A negatively charged glutamate sits amid the largely nonpolar side chains of a helical patch on aminopyrimidine aminohydrolase, an enzyme from Pseudomonadota. That patch is our site, and the binder is a nanobody of 119 residues. All structures here are models, and every effect on binding is a computed estimate that no experiment has checked.

Target sequence: MTTRSDWNAWAASRESARITDWLREISEPDWSATVNHPLFDALAEGRLVGGDFAAYMVQDYGFVDPFTALIGHAIGHAPSMADRVVLGQFMGMLTSDENSTFQRTFDAFEVPASLREAPDYLPQTLAFRELLHDTGQGGDYAEILTVLVVTEWVYLEWALRVTRVDGLHPLMGEWIDLHDNPAFQEFVAWLRQRLDEEAAALDDTAFARMAERFRDTVAKERAFHDAVQPR

Starting nanobody: QVQLVESGGGLVQAGGSLRLSCTASGRTSSLNYVAWFRQAPGKEREFLATVDWDDGSTYYMDSVKGRFTISRDKGKNTVYLQMDSLKPEDTAVYYCTAAKFRFSAKYYWGQGTQVTVSS

Here is the predicted structure of the unmutated complex.
């Protein structure tokens, strides 16, 4: 059975089958393990102490540089100005509101300058940074969209799922706000529809590579959150 | 301050049509992002369609493409959602939203208008 034939079989019993719904399903249990990760519950419920939140954010900030570069590659390889408008506006948010949230978190929790400038990245952080870099260097718009769909959709789903306690630290609340707002909901919806469209035009070899990259990215998301979870 | 006022919701039979309106008042000159969302009971809010306020270009989710049409009238500060071939699964509260640009810190929302599609 080819990867394309697996998709065709899955879709055949469904009236409005979407390739990205299938990609999510073949990424179980890693998908659910990431979206339901106890780290996010601890964050929202006020059980993640400030030092543990800061440690998580130091590692997660290690993705911002290669991720913004990946968005730059997406903009450059996009097939239309319409795609570039959406991606460019997202780049604006990454380099303003999101970057500011990291910097203010580092200030509020007194993260030393040495850790901000030269963090001791976990192996799982380094592996994810490598995925982001290699995907961008590959220069394939469908492959870039694949990684973006995973990274943003996972974050949307956990952020919509969690329930905040009253009095949550403002920066912890802001981290959730960045990922559960209507603009982000639109962006994830747009990314998914764009990947569904691009994927439909792929040959069988490229389709299989896309599916493997989707699963690999989900697995790396899970591995990162498992590794950064406080003990 | 910006206020968005929605109208045109109601009860309609499957296969029917409705036209929703959303009129903006106040300091509207800098608002370039305009969109329709909906939320069914027990479901997450869902993006449906957007229109570029300046050039009128549109984008639709596949779930509504070909059935729904977003448009705007700059002279009336109004955005419309023409909904045709309505299905029971279109039952939801429909919201318009506007902002300076996509990913703005501040979004303006209408109060929502209920659309109920009976089978």

Numbering runs sequentially along each chain and follows no antibody scheme. The glutamate is the target's Glu186, in a helical stretch from Pro182 to Glu197, and a second stretch, from Ala82 to Asp97, lies alongside. Mutations are always in the binder, and each trial is compared with the incumbent, the best design so far.

Trial 1 is Y59H/F103L. Tyr59, in CDR2, lies against the target's Trp190 and hydrogen-bonds to Gln193. Phe103, in CDR3, nestles among the target's Gln89, Phe90, Met93, Ala183 and Phe187. The variant ranks far worse and cannot be placed reliably on the target. Leucine may underfill the space between the helices, but the histidine could also be responsible.

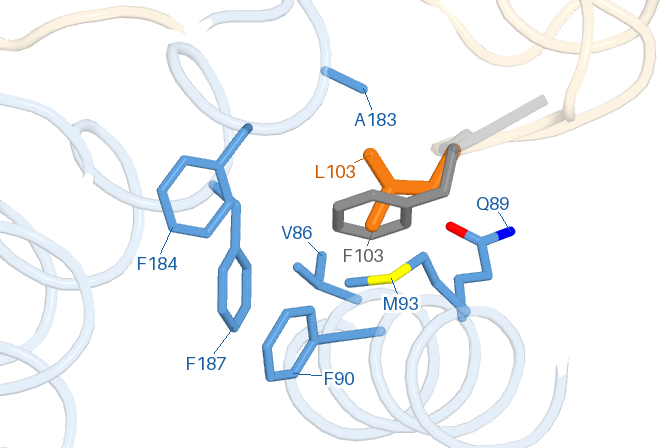
F103L overlaid on the earlier pose near the target's Phe90, Met93 and Phe187, with the old side chain gray, the new one orange and target residues blue. Each close-up shows one of several predicted models, with close polar atoms joined by dashes; the text counts only contacts that most of the models share.

Trial 2, Y33M/Y107L, replaces the CDR1 tyrosine that touches and hydrogen-bonds to the target's Glu186, and a CDR3 tyrosine resting on its Ala183. The modelled interface deteriorates sharply, leaving no trustworthy arrangement to inspect. Methionine cannot supply the hydroxyl's bond, and both rings are gone, so either loss could matter.

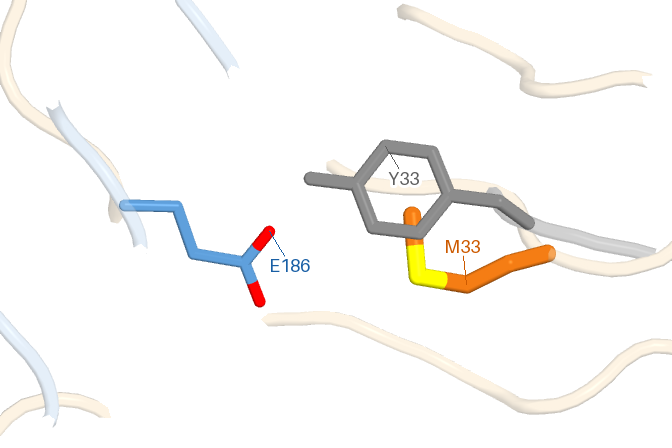
Y33M superimposed on the earlier pose, beside the target's Glu186.

In trial 3, R102Y/Y107V, the binder gives up that same CDR3 tyrosine along with Arg102, which forms a salt bridge with the target's Glu186 and a hydrogen bond with Gln89. This ranks far worse, and the docking is uncertain. Removing the glutamate's positive partner is a plausible cause, though inseparable from the valine's effect.

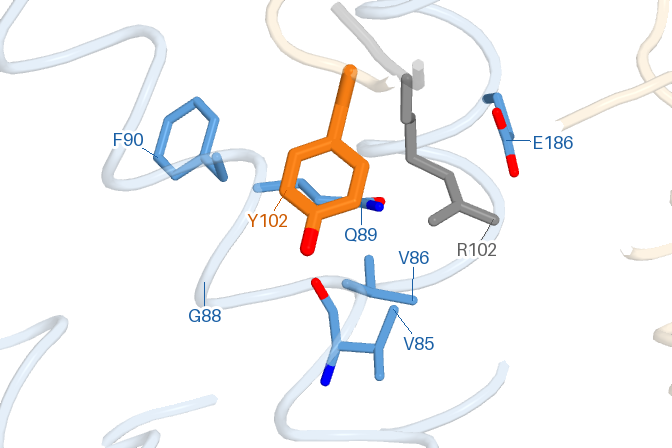
R102Y laid onto the earlier pose, with the target's Val86, Gln89 and Glu186.

Trial 4, R102K/F103P, alters both the arginine that pairs with the target's Glu186 and the phenylalanine between the helices. The ranking falls steeply, with no dependable binding geometry. Lysine keeps the charge but lacks arginine's flat, multiply bonding tip, while proline removes the aromatic ring and constrains the backbone. We therefore cannot say whether lysine alone would serve.

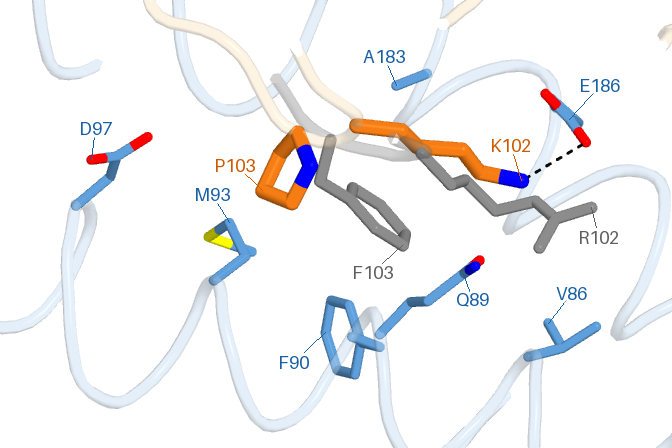
R102K/F103P with the target's Gln89, Phe90, Met93 and Glu186.

Trial 5 is D52L/S57F, at CDR2 positions that have no consistent contact with the target. The modelled interface improves greatly, and this becomes the incumbent. Phe57 now covers the target's Ala82, Val85 and Val86, Leu52 grazes Gln89, and the binder's Thr50 comes against Glu186. Burying a nonpolar patch probably helps, as may removing a negative charge from the glutamate's neighbourhood.

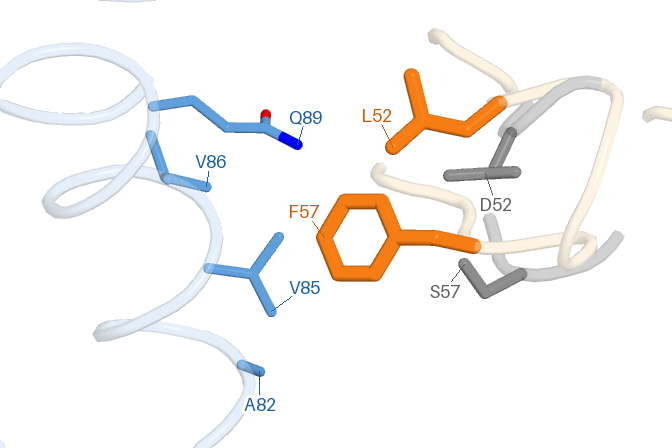
D52L/S57F by the target's Ala82, Val85, Val86 and Gln89, with the old binder laid onto the new pose.

Trial 6 combines F103L/Y107V. Phe103 still sits between the helices, while Tyr107 now hydrogen-bonds to the target's loop residue Asn181 and also touches Pro182 and Ala183. The pair ranks far worse and yields no reliable complex. Smaller aliphatic side chains presumably cannot replace the broad rings or the hydroxyl.

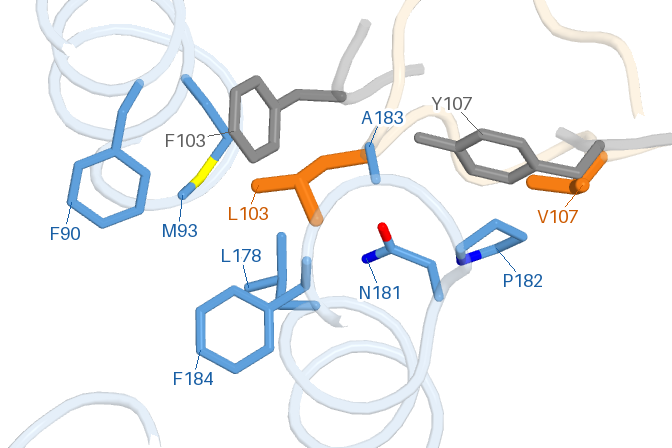
F103L/Y107V overlaid on the earlier pose, near the target's Phe90, Met93, Asn181 and Pro182.

Trial 7, F57L/F101R, changes the ring over the target's Ala82, Val85 and Val86, plus a CDR3 phenylalanine with no regular partner. The ranking is essentially unchanged, so the incumbent stays. Leu57 loses hold of the patch, and Arg101 only brushes the target's Asp97. Either the ring at 57 matters less than its contacts suggest, or the arginine offsets its loss.

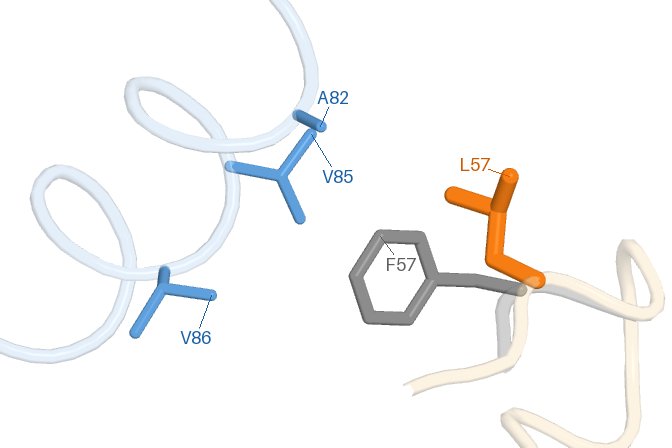
F57L beside the target's Ala82, Val85 and Val86.

Trial 8 is L52P/F103L. Leu52 just reaches the target's Gln89, and Phe103 fills the space by Phe90, Met93 and Phe187. The modelled interface deteriorates severely, and the nanobody finds no credible placement. Proline may distort CDR2, but F103L has now accompanied a large drop with different partners, which casts suspicion on it.

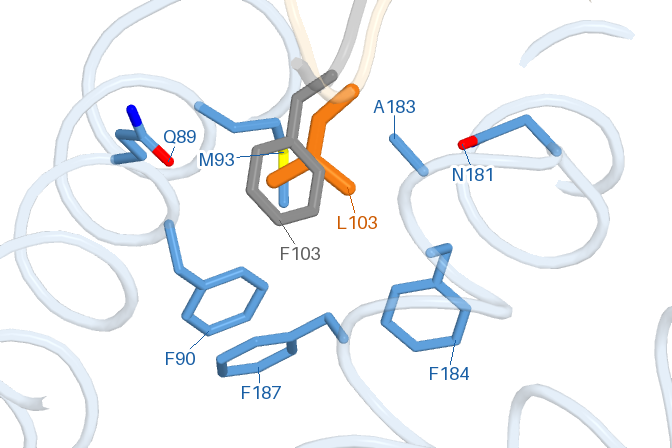
F103L among the target's Phe90, Met93, Ala183 and Phe187.

Trial 9, F101R/A105S, changes CDR3 residues that lack any lasting target contact. It ranks better, and both mutations are carried forward. Neither new side chain engages the target steadily, so the contacts do not explain the gain.

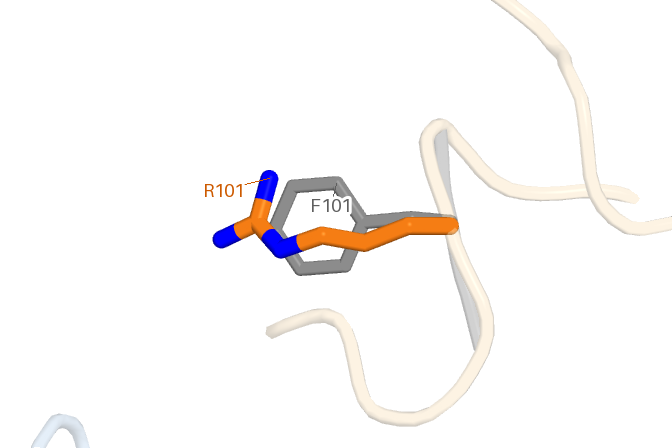
F101R, with no target residue close enough to be drawn.

In trial 10, T50N/Y107F, the outgoing residues are the CDR2 threonine against the target's Glu186 and the tyrosine bonded to its Asn181. The result ranks far worse. Asn50 hydrogen-bonds to Glu186, and Phe107 still touches Pro182 and Ala183, but the bond to Asn181 is gone. The binder's Arg102 gains packing against Glu186, while its Tyr33 leaves Ala183 and its Phe57 leaves Val85. The missing hydroxyl may be costly, or the asparagine may unsettle its neighbours.

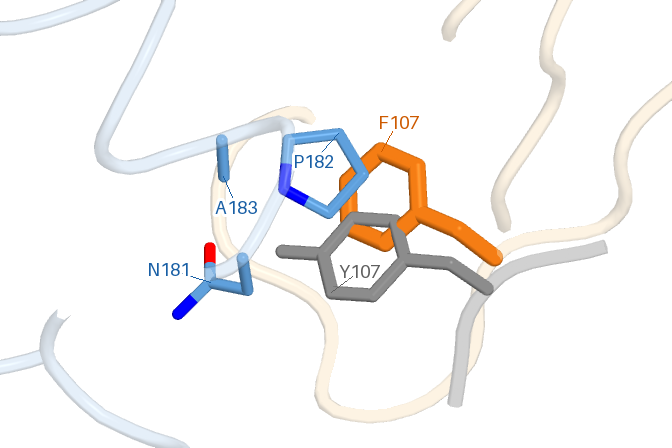
Y107F next to the target's Asn181, Pro182 and Ala183.

Trial 11 applies F103K/Y107E to the ring between the helices and the ring over the target's Asn181, Pro182 and Ala183. It ranks far below the incumbent, with no convincing bound arrangement. Charges are expensive to bury, and these would probably land on largely nonpolar surface.

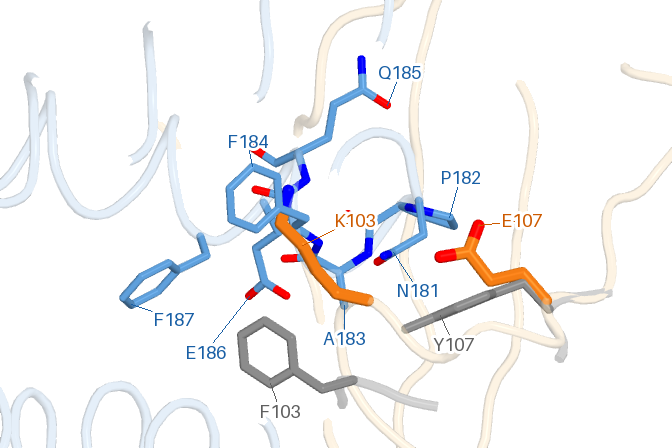
F103K/Y107E superimposed on the earlier pose, with the target's Asn181, Pro182, Ala183 and Phe187.

Trial 12 is W53S/Y59F, both in CDR2. Trp53 has no stable contact, while Tyr59 leans on the target's Trp190 and hydrogen-bonds to Gln193. The modelled interface improves, giving a new incumbent. Ser53 makes no steady contact either, and Phe59 rests against both Trp190 and Gln193. New hydrogen bonds join the binder's Thr50 to Glu186 and its Asp62 to Gln193. The hydroxyl at 59 thus seems dispensable, perhaps because Asp62 takes over its role, though either mutation could account for the gain.

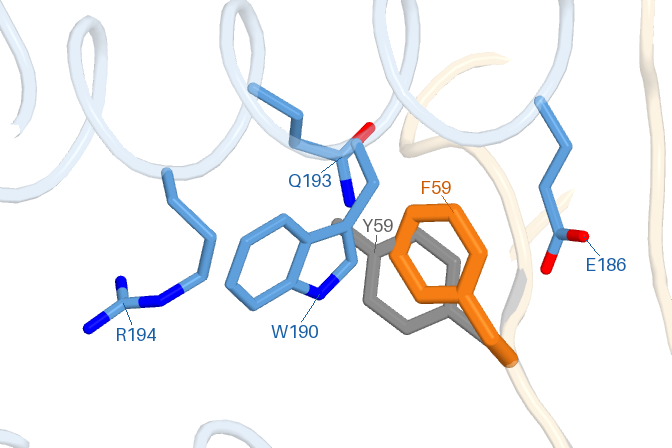
Y59F with the target's Glu186, Trp190, Gln193 and Arg194.

Trial 13, Y33L/F57W, replaces the tyrosine that bonds to the target's Glu186 and touches Ala183, and the phenylalanine over Ala82, Val85 and Val86. The variant ranks far worse. Leu33 scarcely reaches Glu186, and Trp57 retains only Val86. The binder also loses packing of Thr50 on Glu186, Phe59 on Gln193 and Thr97 on Pro182. Losing the bond to the glutamate, or fitting a bulkier ring at 57, may shift the whole binding face.

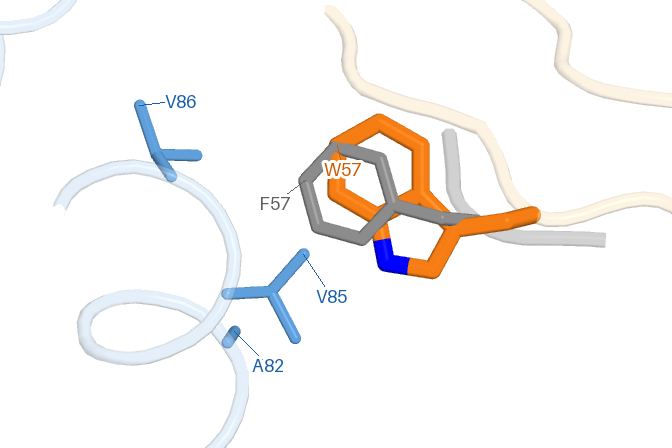
F57W beside the target's Ala82, Val85 and Val86.

Trial 14, Y33F/L52F, removes the hydroxyl that bonds to the target's Glu186 and enlarges the leucine that skims Val85 and Gln89. The modelled interface deteriorates. Phe33 lies against Pro182 and Ala183, and Phe52 finds no steady partner. The binder's Thr50 loses its bond to Glu186 and Phe57 slips off Val85. Its Arg102 trades packing on Gln89 for Val86, and Phe59 gains Ala189. A less well satisfied glutamate is a likely reason, although Phe52 may contribute.

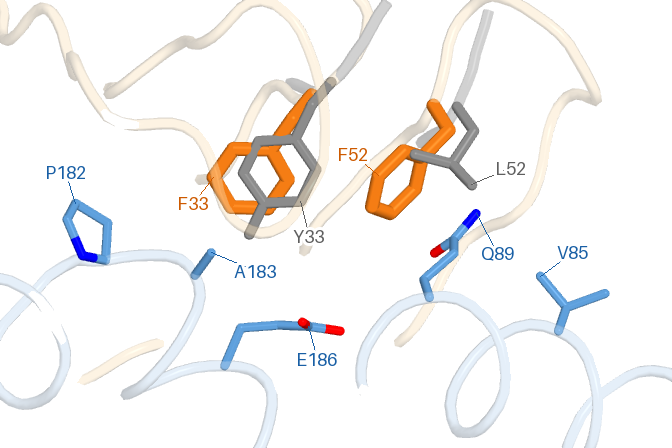
Y33F/L52F with the target's Val85, Gln89, Pro182, Ala183 and Glu186.

The best design overall comes from trial 12 and carries D52L/W53S/S57F/Y59F/F101R/A105S. It ranks far better than the start, and its interface is predicted with confidence.

Best design: QVQLVESGGGLVQAGGSLRLSCTASGRTSSLNYVAWFRQAPGKEREFLATVLSDDGFTFYMDSVKGRFTISRDKGKNTVYLQMDSLKPEDTAVYYCTAAKRRFSSKYYWGQGTQVTVSS

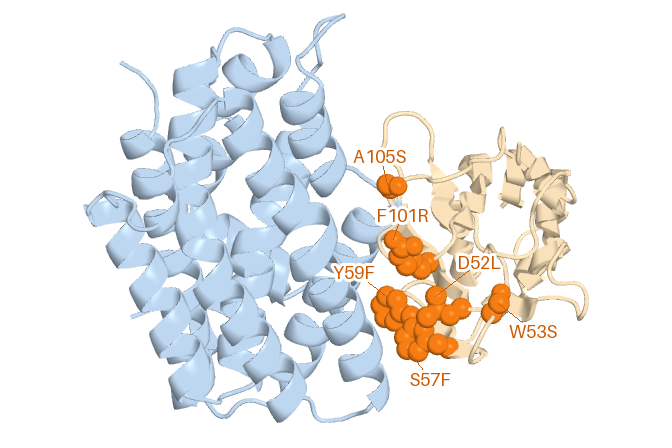
The whole final complex, with the target pale blue, the binder pale orange and side chains that differ from the start as orange spheres.

What does this target want? The predictions favor surrounding its Glu186 with a positive charge and hydroxyl donors, supplied by the binder's Arg102, Tyr33 and Thr50. They favor phenylalanine at binder position 103, between the helices, and tyrosine at 107, where the ring covers the target's Pro182 and Ala183 and the hydroxyl reaches Asn181. Phenylalanine also suits position 59, against the target's Trp190, and, less certainly, position 57, over Ala82, Val85 and Val86. The binder's framework completes the modelled interface, with Phe37 and Trp109 on Pro182, Phe47 on Glu186 and Ala189, and residues 60 to 62 along Gln193.

The predictions argue against stripping Glu186 of its partners, against dropping the hydroxyl at binder position 107, and against smaller or charged side chains at 103 and 107. Because every trial pairs mutations, each of these preferences remains an inference from combined effects.